The target is a DNA-binding helix-turn-helix protein from Ruminococcus, possibly a single domain of it: MIINAKLIGKRIKEVRTARKMPQMLLAEKCDISDSYLSYIECGRKTPSLEVIIRIARELDTTVDSLLEGNQNTDTGTYEKEISEMMNDCSPYEKRVLYEMLHSMKVTIRQNRTLIESEIKTSIKAY

The starting binder is a nanobody of 114 residues: QVQLVESGGGLVQAEGSLRLSCLVSGDVPDDATLGWYRQAPGKQREFVARINDKDDIYYADSVRGRFTISKDNSKKTLYLQMGSLQPEDTAVYYCRLRYDGSYWGQGTQVTVSS

Here is the predicted structure of the unmutated complex.
């Protein structure tokens, strides 16, 4: 998989400027040179994992946010929809939904052969 | 390995001058940023000045106009020319190199007597 350094640099610059943080200050806080940060933001250099982590910490964001567009954008059809469903949930509702999903996953795996047999039987009858 | 060694510190009277040197040895990237920091007793280390590979220079407000940072790439040496020294400038002065991490010198003591 080829890393798109321009996407990483663009995302870093977007988050930094949203925080109104000068490039020079970010470079100092991340223990990197002014030129290295400049090259990262314009896509001429790919930051190491350690540097990406330091940048994410200083910008109060996640490594995943900085790597957007370089990761699998298809996290699964239902995973995104479940996440969106939970966005308006209280902490209590989220806890209940998590426990239900965990319990269902365990049950499905414990009964996989029975579930698969029922599906095969239904397809044949149809 | 990058190593930094400061020199040129000492005792000087108020309104006097000193020049600090920082010899940088090892595999030094061409695009490193170099700087001076200082730490007075009982205080946090503070920024003094920095210079990058494009010769962009920045000073702390407390030293602007009195201190001059420079470098000599052929000698791999960073300088801090300190003028109009005051007792408040008394501190251990540290050299710093930044590239993909930081390297620090051991520091050199500057003491300004009144």

The site takes in the target's loop residues D31, I32, S33 and K45, with S35, Y36, Y39, V51 and R54 on helices. At the start, the binder's CDR3 runs along target D31 to S33, making backbone hydrogen bonds. From CDR1, binder D31 forms a salt bridge with target K45, while CDR2 reaches target M24, D34 and S35. Numbering is sequential along each chain, with no antibody scheme, and both chains have a D31.

Nothing here has been assayed: the structures and all effects on binding are a model's predictions. Each mutant is built on the incumbent, the best design so far, and compared with it.

D53Y, in CDR2, is predicted to weaken binding. The aspartate accepts a hydrogen bond from target S35, and with tyrosine in its place the model cannot position the binder reliably. A compact carboxylate may suit this serine better than a large ring, but there are no dependable new contacts to test that idea against.

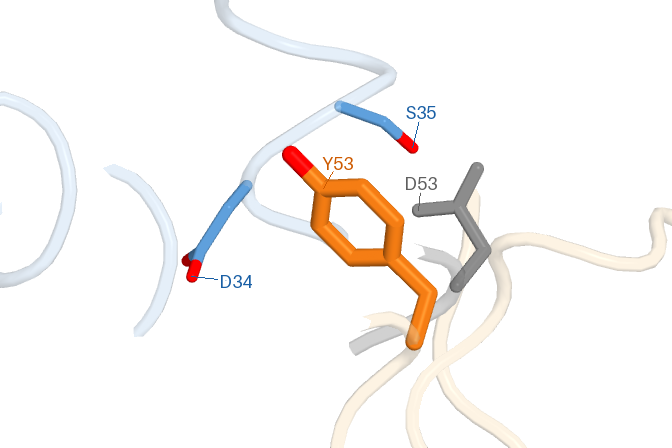
Binder D53Y beside target D34 and S35, with the old side chain gray, the new one orange and target residues blue. Dashes in these pictures mark polar contacts in a single prediction; the discussion ignores those that don't recur across predictions.

D55G in CDR2 and Y99S in CDR3 are together superior by the score, and both pass into the incumbent. Position 55 has no persistent contact before or after. S99 keeps the main-chain hydrogen bond to target S33 but gives up the tyrosine's bond to target K45. Binder D30 now pairs with that lysine, and binder D31 settles against target Y36 and Y39, while binder T33 and Y37 lose their contacts. Removing the ring may let CDR1 move in, though this mutant cannot separate the two changes.

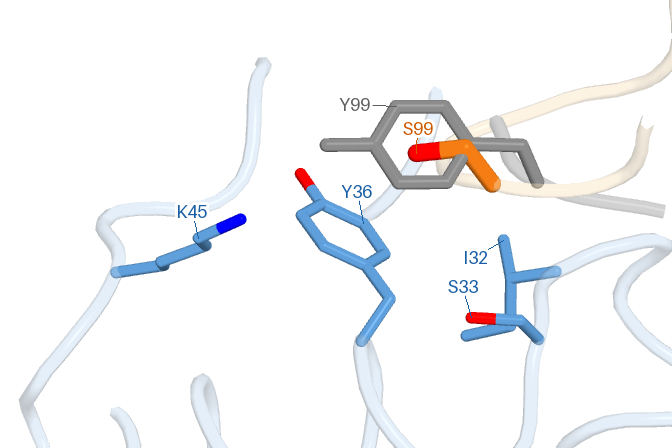
Binder Y99S with target I32, S33, Y36 and K45.

With D30Y, in CDR1, predicted binding weakens sharply. The tyrosine lies against target Y39 but cannot replace the salt bridge to target K45. Neighbouring binder D31 also loses its bridge to that lysine and its packing on target S35 and Y36. Binder Y58 picks up target M24, apparently poor compensation for losing both ion pairs.

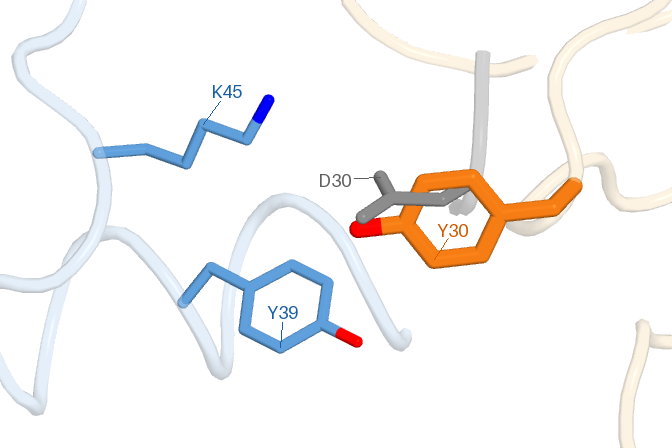
Binder D30Y with target Y39 and K45.

I57T, in CDR2, leaves the score essentially unchanged and is not kept. Neither side chain holds a contact with the target, which fits the indifference. Binder Y58 gains a contact with target M24, to no evident benefit.

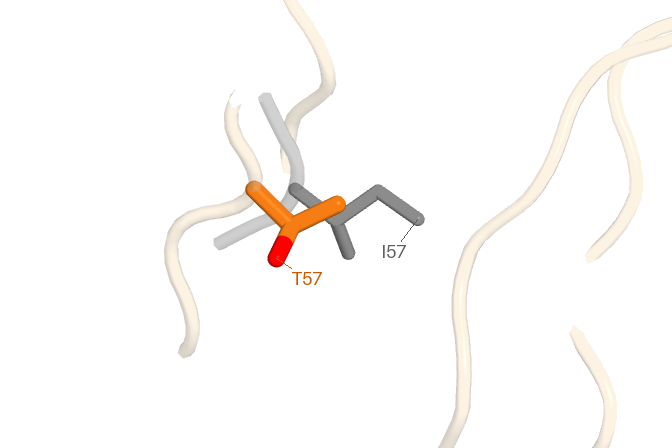
Binder I57T, with no target residue near enough to draw.

S99L is far inferior by the score. Leucine keeps the main-chain bond to target S33, but binder D30 loses target K45 and binder D31 comes away from target S35 and Y36. The starting contacts of binder T33 and Y37 return. This suggests that bulk at 99 pushes the interface back toward its earlier arrangement.

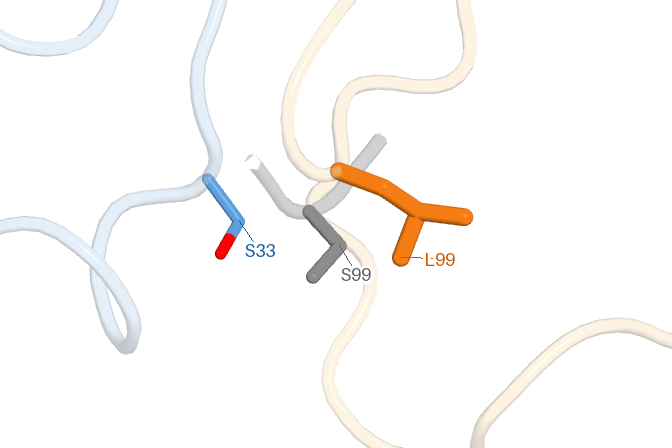
Binder S99L with target S33.

The CDR3 change D100L is predicted to weaken binding. Leucine rests on target Y36 as the aspartate does, but the backbone hydrogen bond to target R54 goes. The same rearrangement follows as with S99L: binder D30 and D31 lose contacts, and T33 and Y37 regain theirs. A negative charge near the target's arginine may help hold the loop in place.

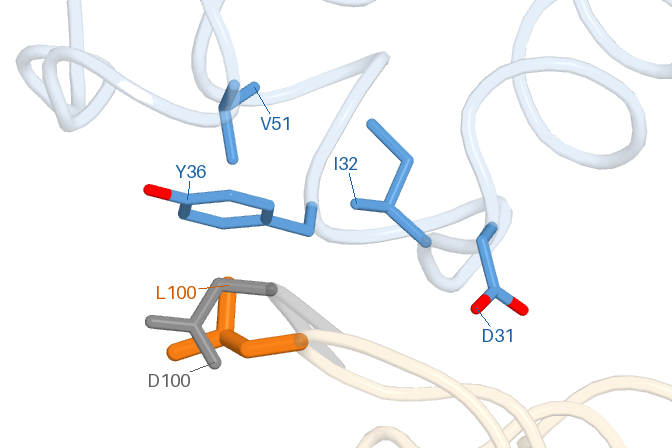
Binder D100L with target D31, I32, Y36 and V51.

R98L, also in CDR3, is predicted to strengthen binding and joins the incumbent. The arginine lies across target D31, I32 and S33 and hydrogen-bonds to the backbone of I32. Leucine loses that bond but covers the same three residues, and binder D30 gains a salt bridge to target R44. Packing seems to be what this position needs, and leucine supplies it without a long, flexible, charged chain to immobilize.

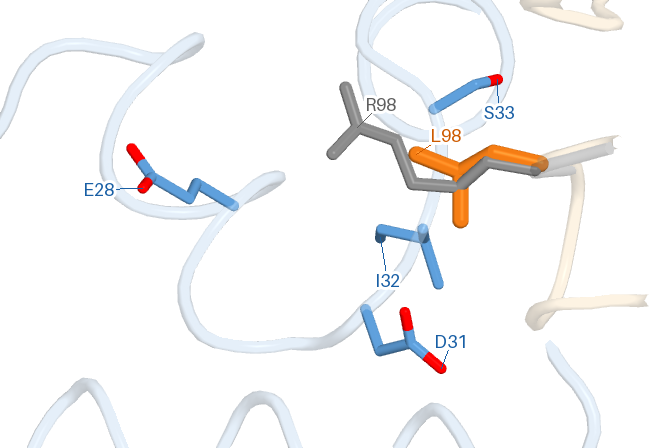
Binder R98L with target E28, D31, I32 and S33.

R96H, at the base of CDR3, comes out superior by the score and is carried forward too. The arginine forms a salt bridge with target D31, whereas the histidine makes no lasting contact with the target. The contacts do not explain the gain, but evidently this ion pair is dispensable.

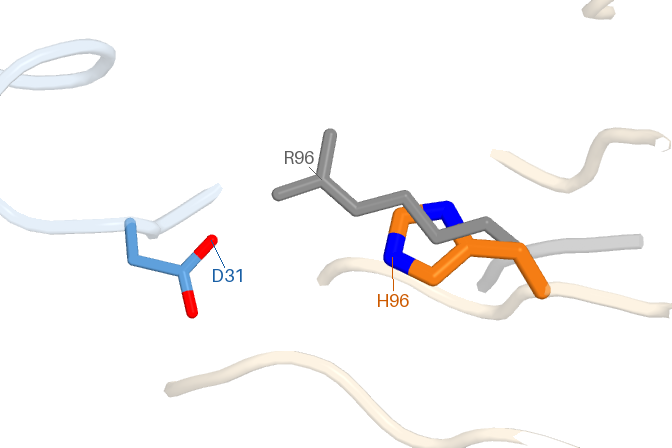
Binder R96H with target D31.

For D100V, the prediction is much weaker binding. Valine touches target V51 as well as Y36, but the backbone bond to target R54 is lost. Elsewhere, binder D53 and K54 reach target Y39, and binder Y58 meets target M24. These additions do not make up for the aspartate, so a longer contact list need not mean a better design.

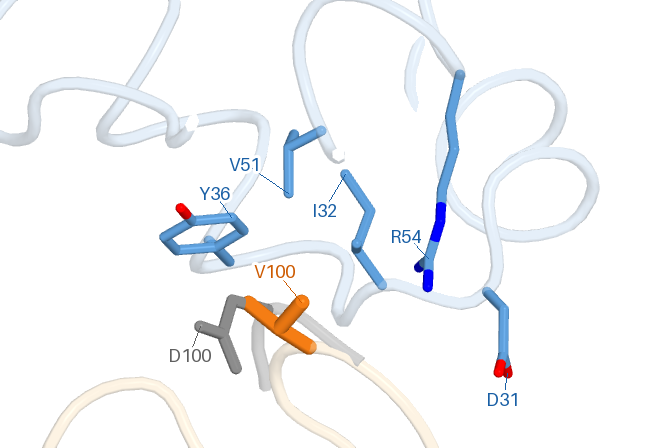
Binder D100V with target D31, I32, Y36, V51 and R54.

L98W is inferior by the score, and by a wide margin. Tryptophan covers the same target residues as leucine, D31 to S33, extends to target E28 and adds a hydrogen bond to target D31. Those contacts give no reason for the loss. One possibility is that the rigid indole fits this stretch of loop less comfortably than leucine.

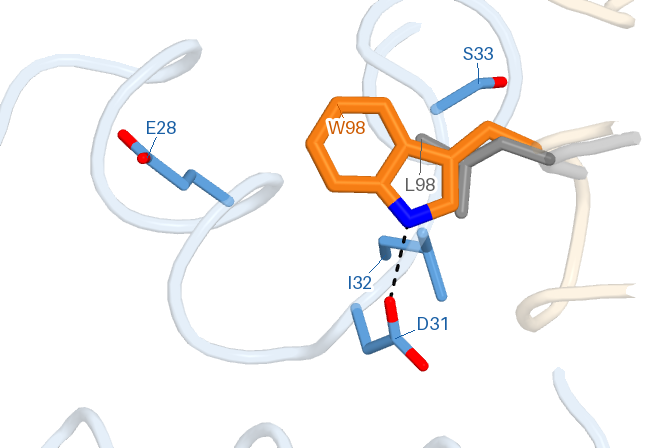
Binder L98W with target E28, D31, I32 and S33.

Predicted binding weakens with D53H. Histidine preserves the hydrogen bond to target S35 and packs against that serine too, so the bond alone is not enough. Taken with the tyrosine result, this points to the aspartate's small size, its charge or both.

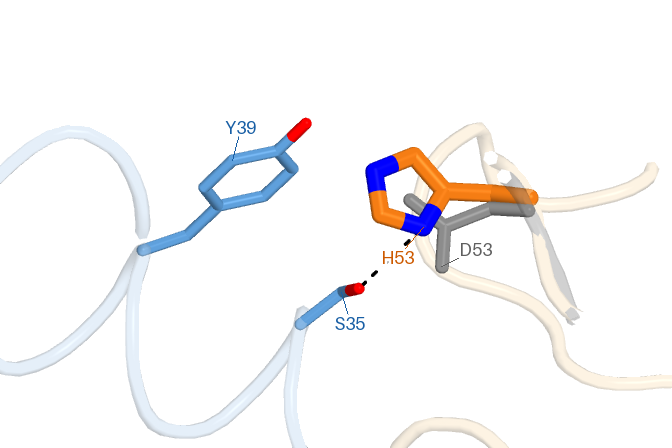
Binder D53H with target S35 and Y39.

D31S, in the binder's CDR1, is inferior by the score. Serine retains the backbone bond to target S33 and the packing on target S35, Y36 and Y39. Only the salt bridge to target K45 disappears, which makes this fairly clean evidence that the charge matters.

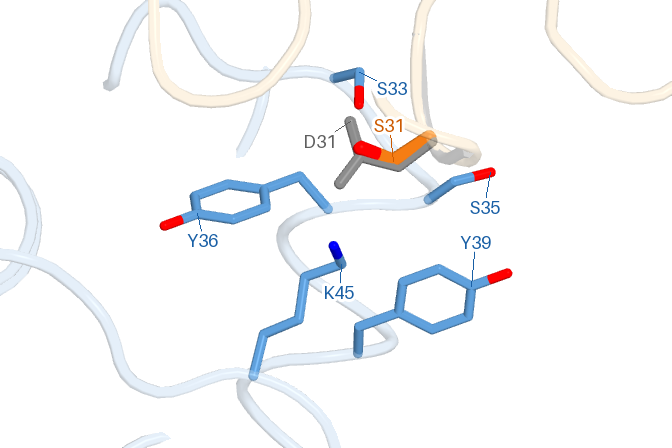
Binder D31S with target S33, S35, Y36, Y39 and K45.

S99Y, which restores the starting residue, is predicted to weaken binding. The tyrosine keeps the main-chain bond to target S33, packs on target Y36 and hydrogen-bonds to target K45, and binder G101 regains a backbone bond to target D31. Meanwhile binder D30 loses K45 and binder D31 loses Y36, so the ring appears to compete with CDR1 for the same partners. With G55 still present, this isolates a benefit of serine at 99, at least in this background.

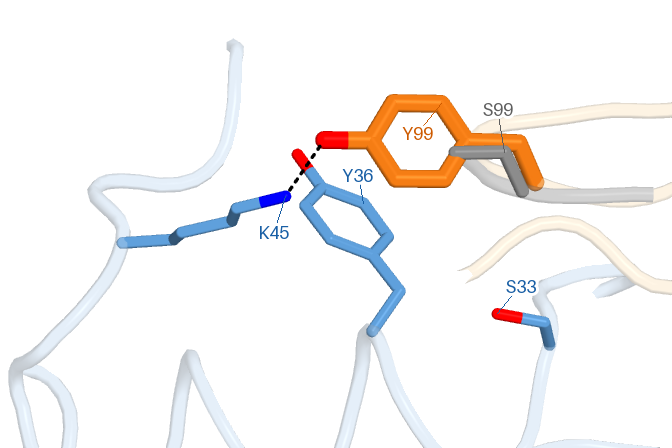
Binder S99Y with target S33, Y36 and K45.

D100L, now on an incumbent carrying H96 and L98, is predicted to weaken binding greatly. The aspartate's position offers packing on target Y36 and a backbone bond to target R54, but with leucine no trustworthy binding mode emerges. The intervening changes have not made this substitution tolerable.

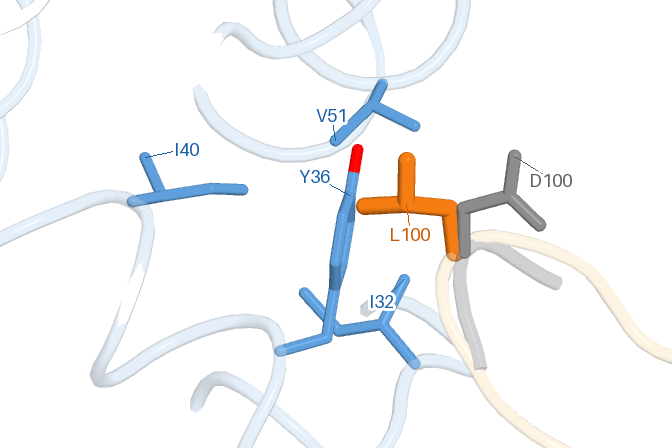
Binder D100L, laid onto the earlier design's pose, with target I32, Y36, I40 and V51.

The pair D53N and D100T is markedly inferior by the score. N53 only grazes target S35, and T100 holds on to neither target Y36 nor R54. Both replacements are small and polar, so those properties alone do not stand in for the two carboxylates. The loss cannot be apportioned between them.

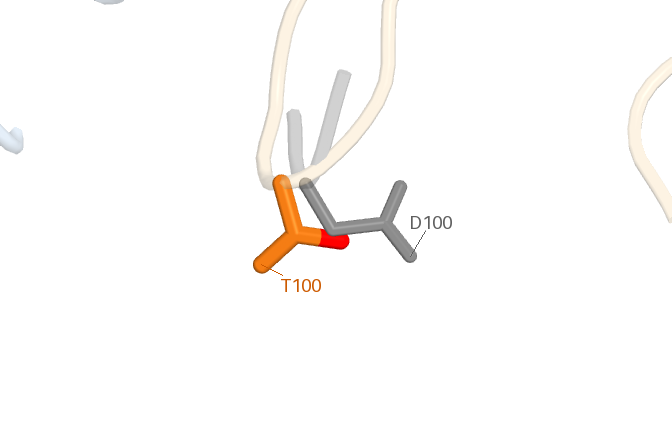
Binder D100T, with the old binder laid onto the new pose and no target residue close enough to draw.

Together, the binder changes D31F and D100Y are predicted to weaken binding substantially. F31 keeps the backbone bond to target S33 and packs on target S35, Y36, Y39 and K45, while Y100 keeps both target Y36 and the backbone bond to R54. However, neither binder 31 nor D30 now forms a salt bridge with K45. Lost charge pairing is a plausible cause, although neither change can be blamed alone.

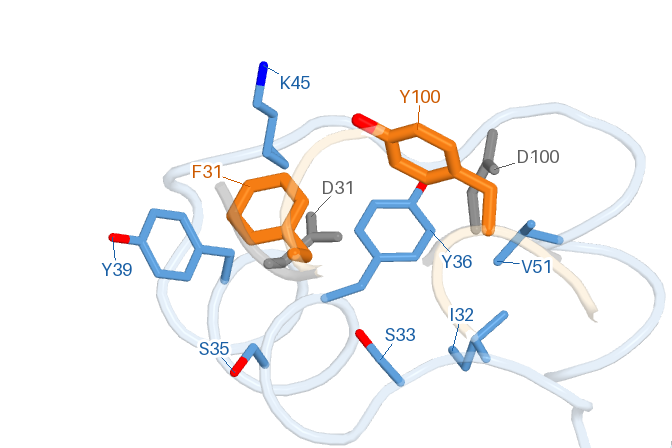
Binder D31F and D100Y with target I32, S33, S35, Y36, Y39, K45 and V51.

G101Y, in CDR3, is inferior by the score. Glycine only brushes target D31, I32 and R54, and tyrosine keeps just a glancing contact with target D31. The ring finds nothing substantial to pack on, but such faint contacts say little about why it does harm.

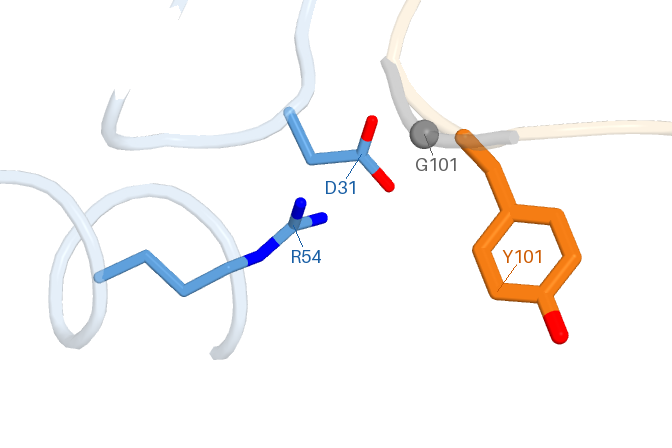
Binder G101Y with target D31 and R54.

G101R leaves predicted binding about where it is, and the incumbent stands. Arginine stays in marginal contact with target D31 and R54 and forms no salt bridge. Since it is tolerated, size alone cannot account for the tyrosine's penalty; a flexible, charged chain may simply be easier to leave in solvent.

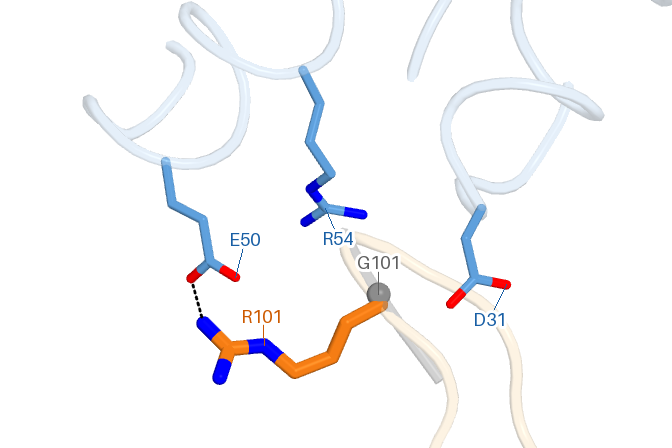
Binder G101R with target D31, E50 and R54.

The best design overall carries D55G, R96H, R98L and Y99S. It is far superior to the start by the score, and its interface is modelled with confidence: QVQLVESGGGLVQAEGSLRLSCLVSGDVPDDATLGWYRQAPGKQREFVARINDKGDIYYADSVRGRFTISKDNSKKTLYLQMGSLQPEDTAVYYCHLLSDGSYWGQGTQVTVSS

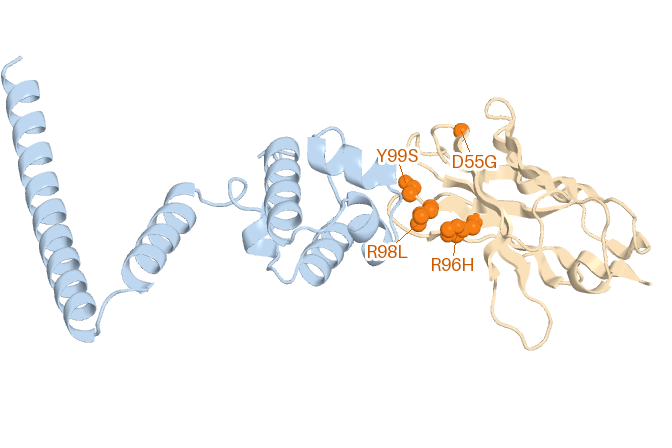
The whole final complex, with the target pale blue, the binder pale orange and side chains that differ from the start as orange spheres.

For this target, the predictions favor a binder that lays CDR3 along the loop from target D31 to S33, with aspartates around it. Binder 99 makes a main-chain bond to target S33 and does best as a small serine, apparently leaving target K45 and Y36 free for CDR1. Binder 98 does best as leucine, a medium-sized hydrophobic side chain packed on that loop. Binder S102 adds hydrogen bonds to target D31, though it is never varied.

Four binder aspartates are favored over every replacement tried. D30 and D31 both pair with target K45, and D31 also bonds through its backbone to target S33 and packs on S35, Y36 and Y39. D53 hydrogen-bonds to target S35, and D100 sits on target Y36 with a backbone bond to R54. Away from the main contacts, histidine is preferred to arginine at binder 96, while threonine at 57 and arginine at 101 make little difference.

The predictions argue against neutralizing those aspartates, adding bulk at binder 99, or placing tryptophan at 98 or tyrosine at 101. Every aromatic substitution tried is disfavored, even where it adds contacts, so extra packing is a poor reason to disturb the charge pairing and loop fit at this site.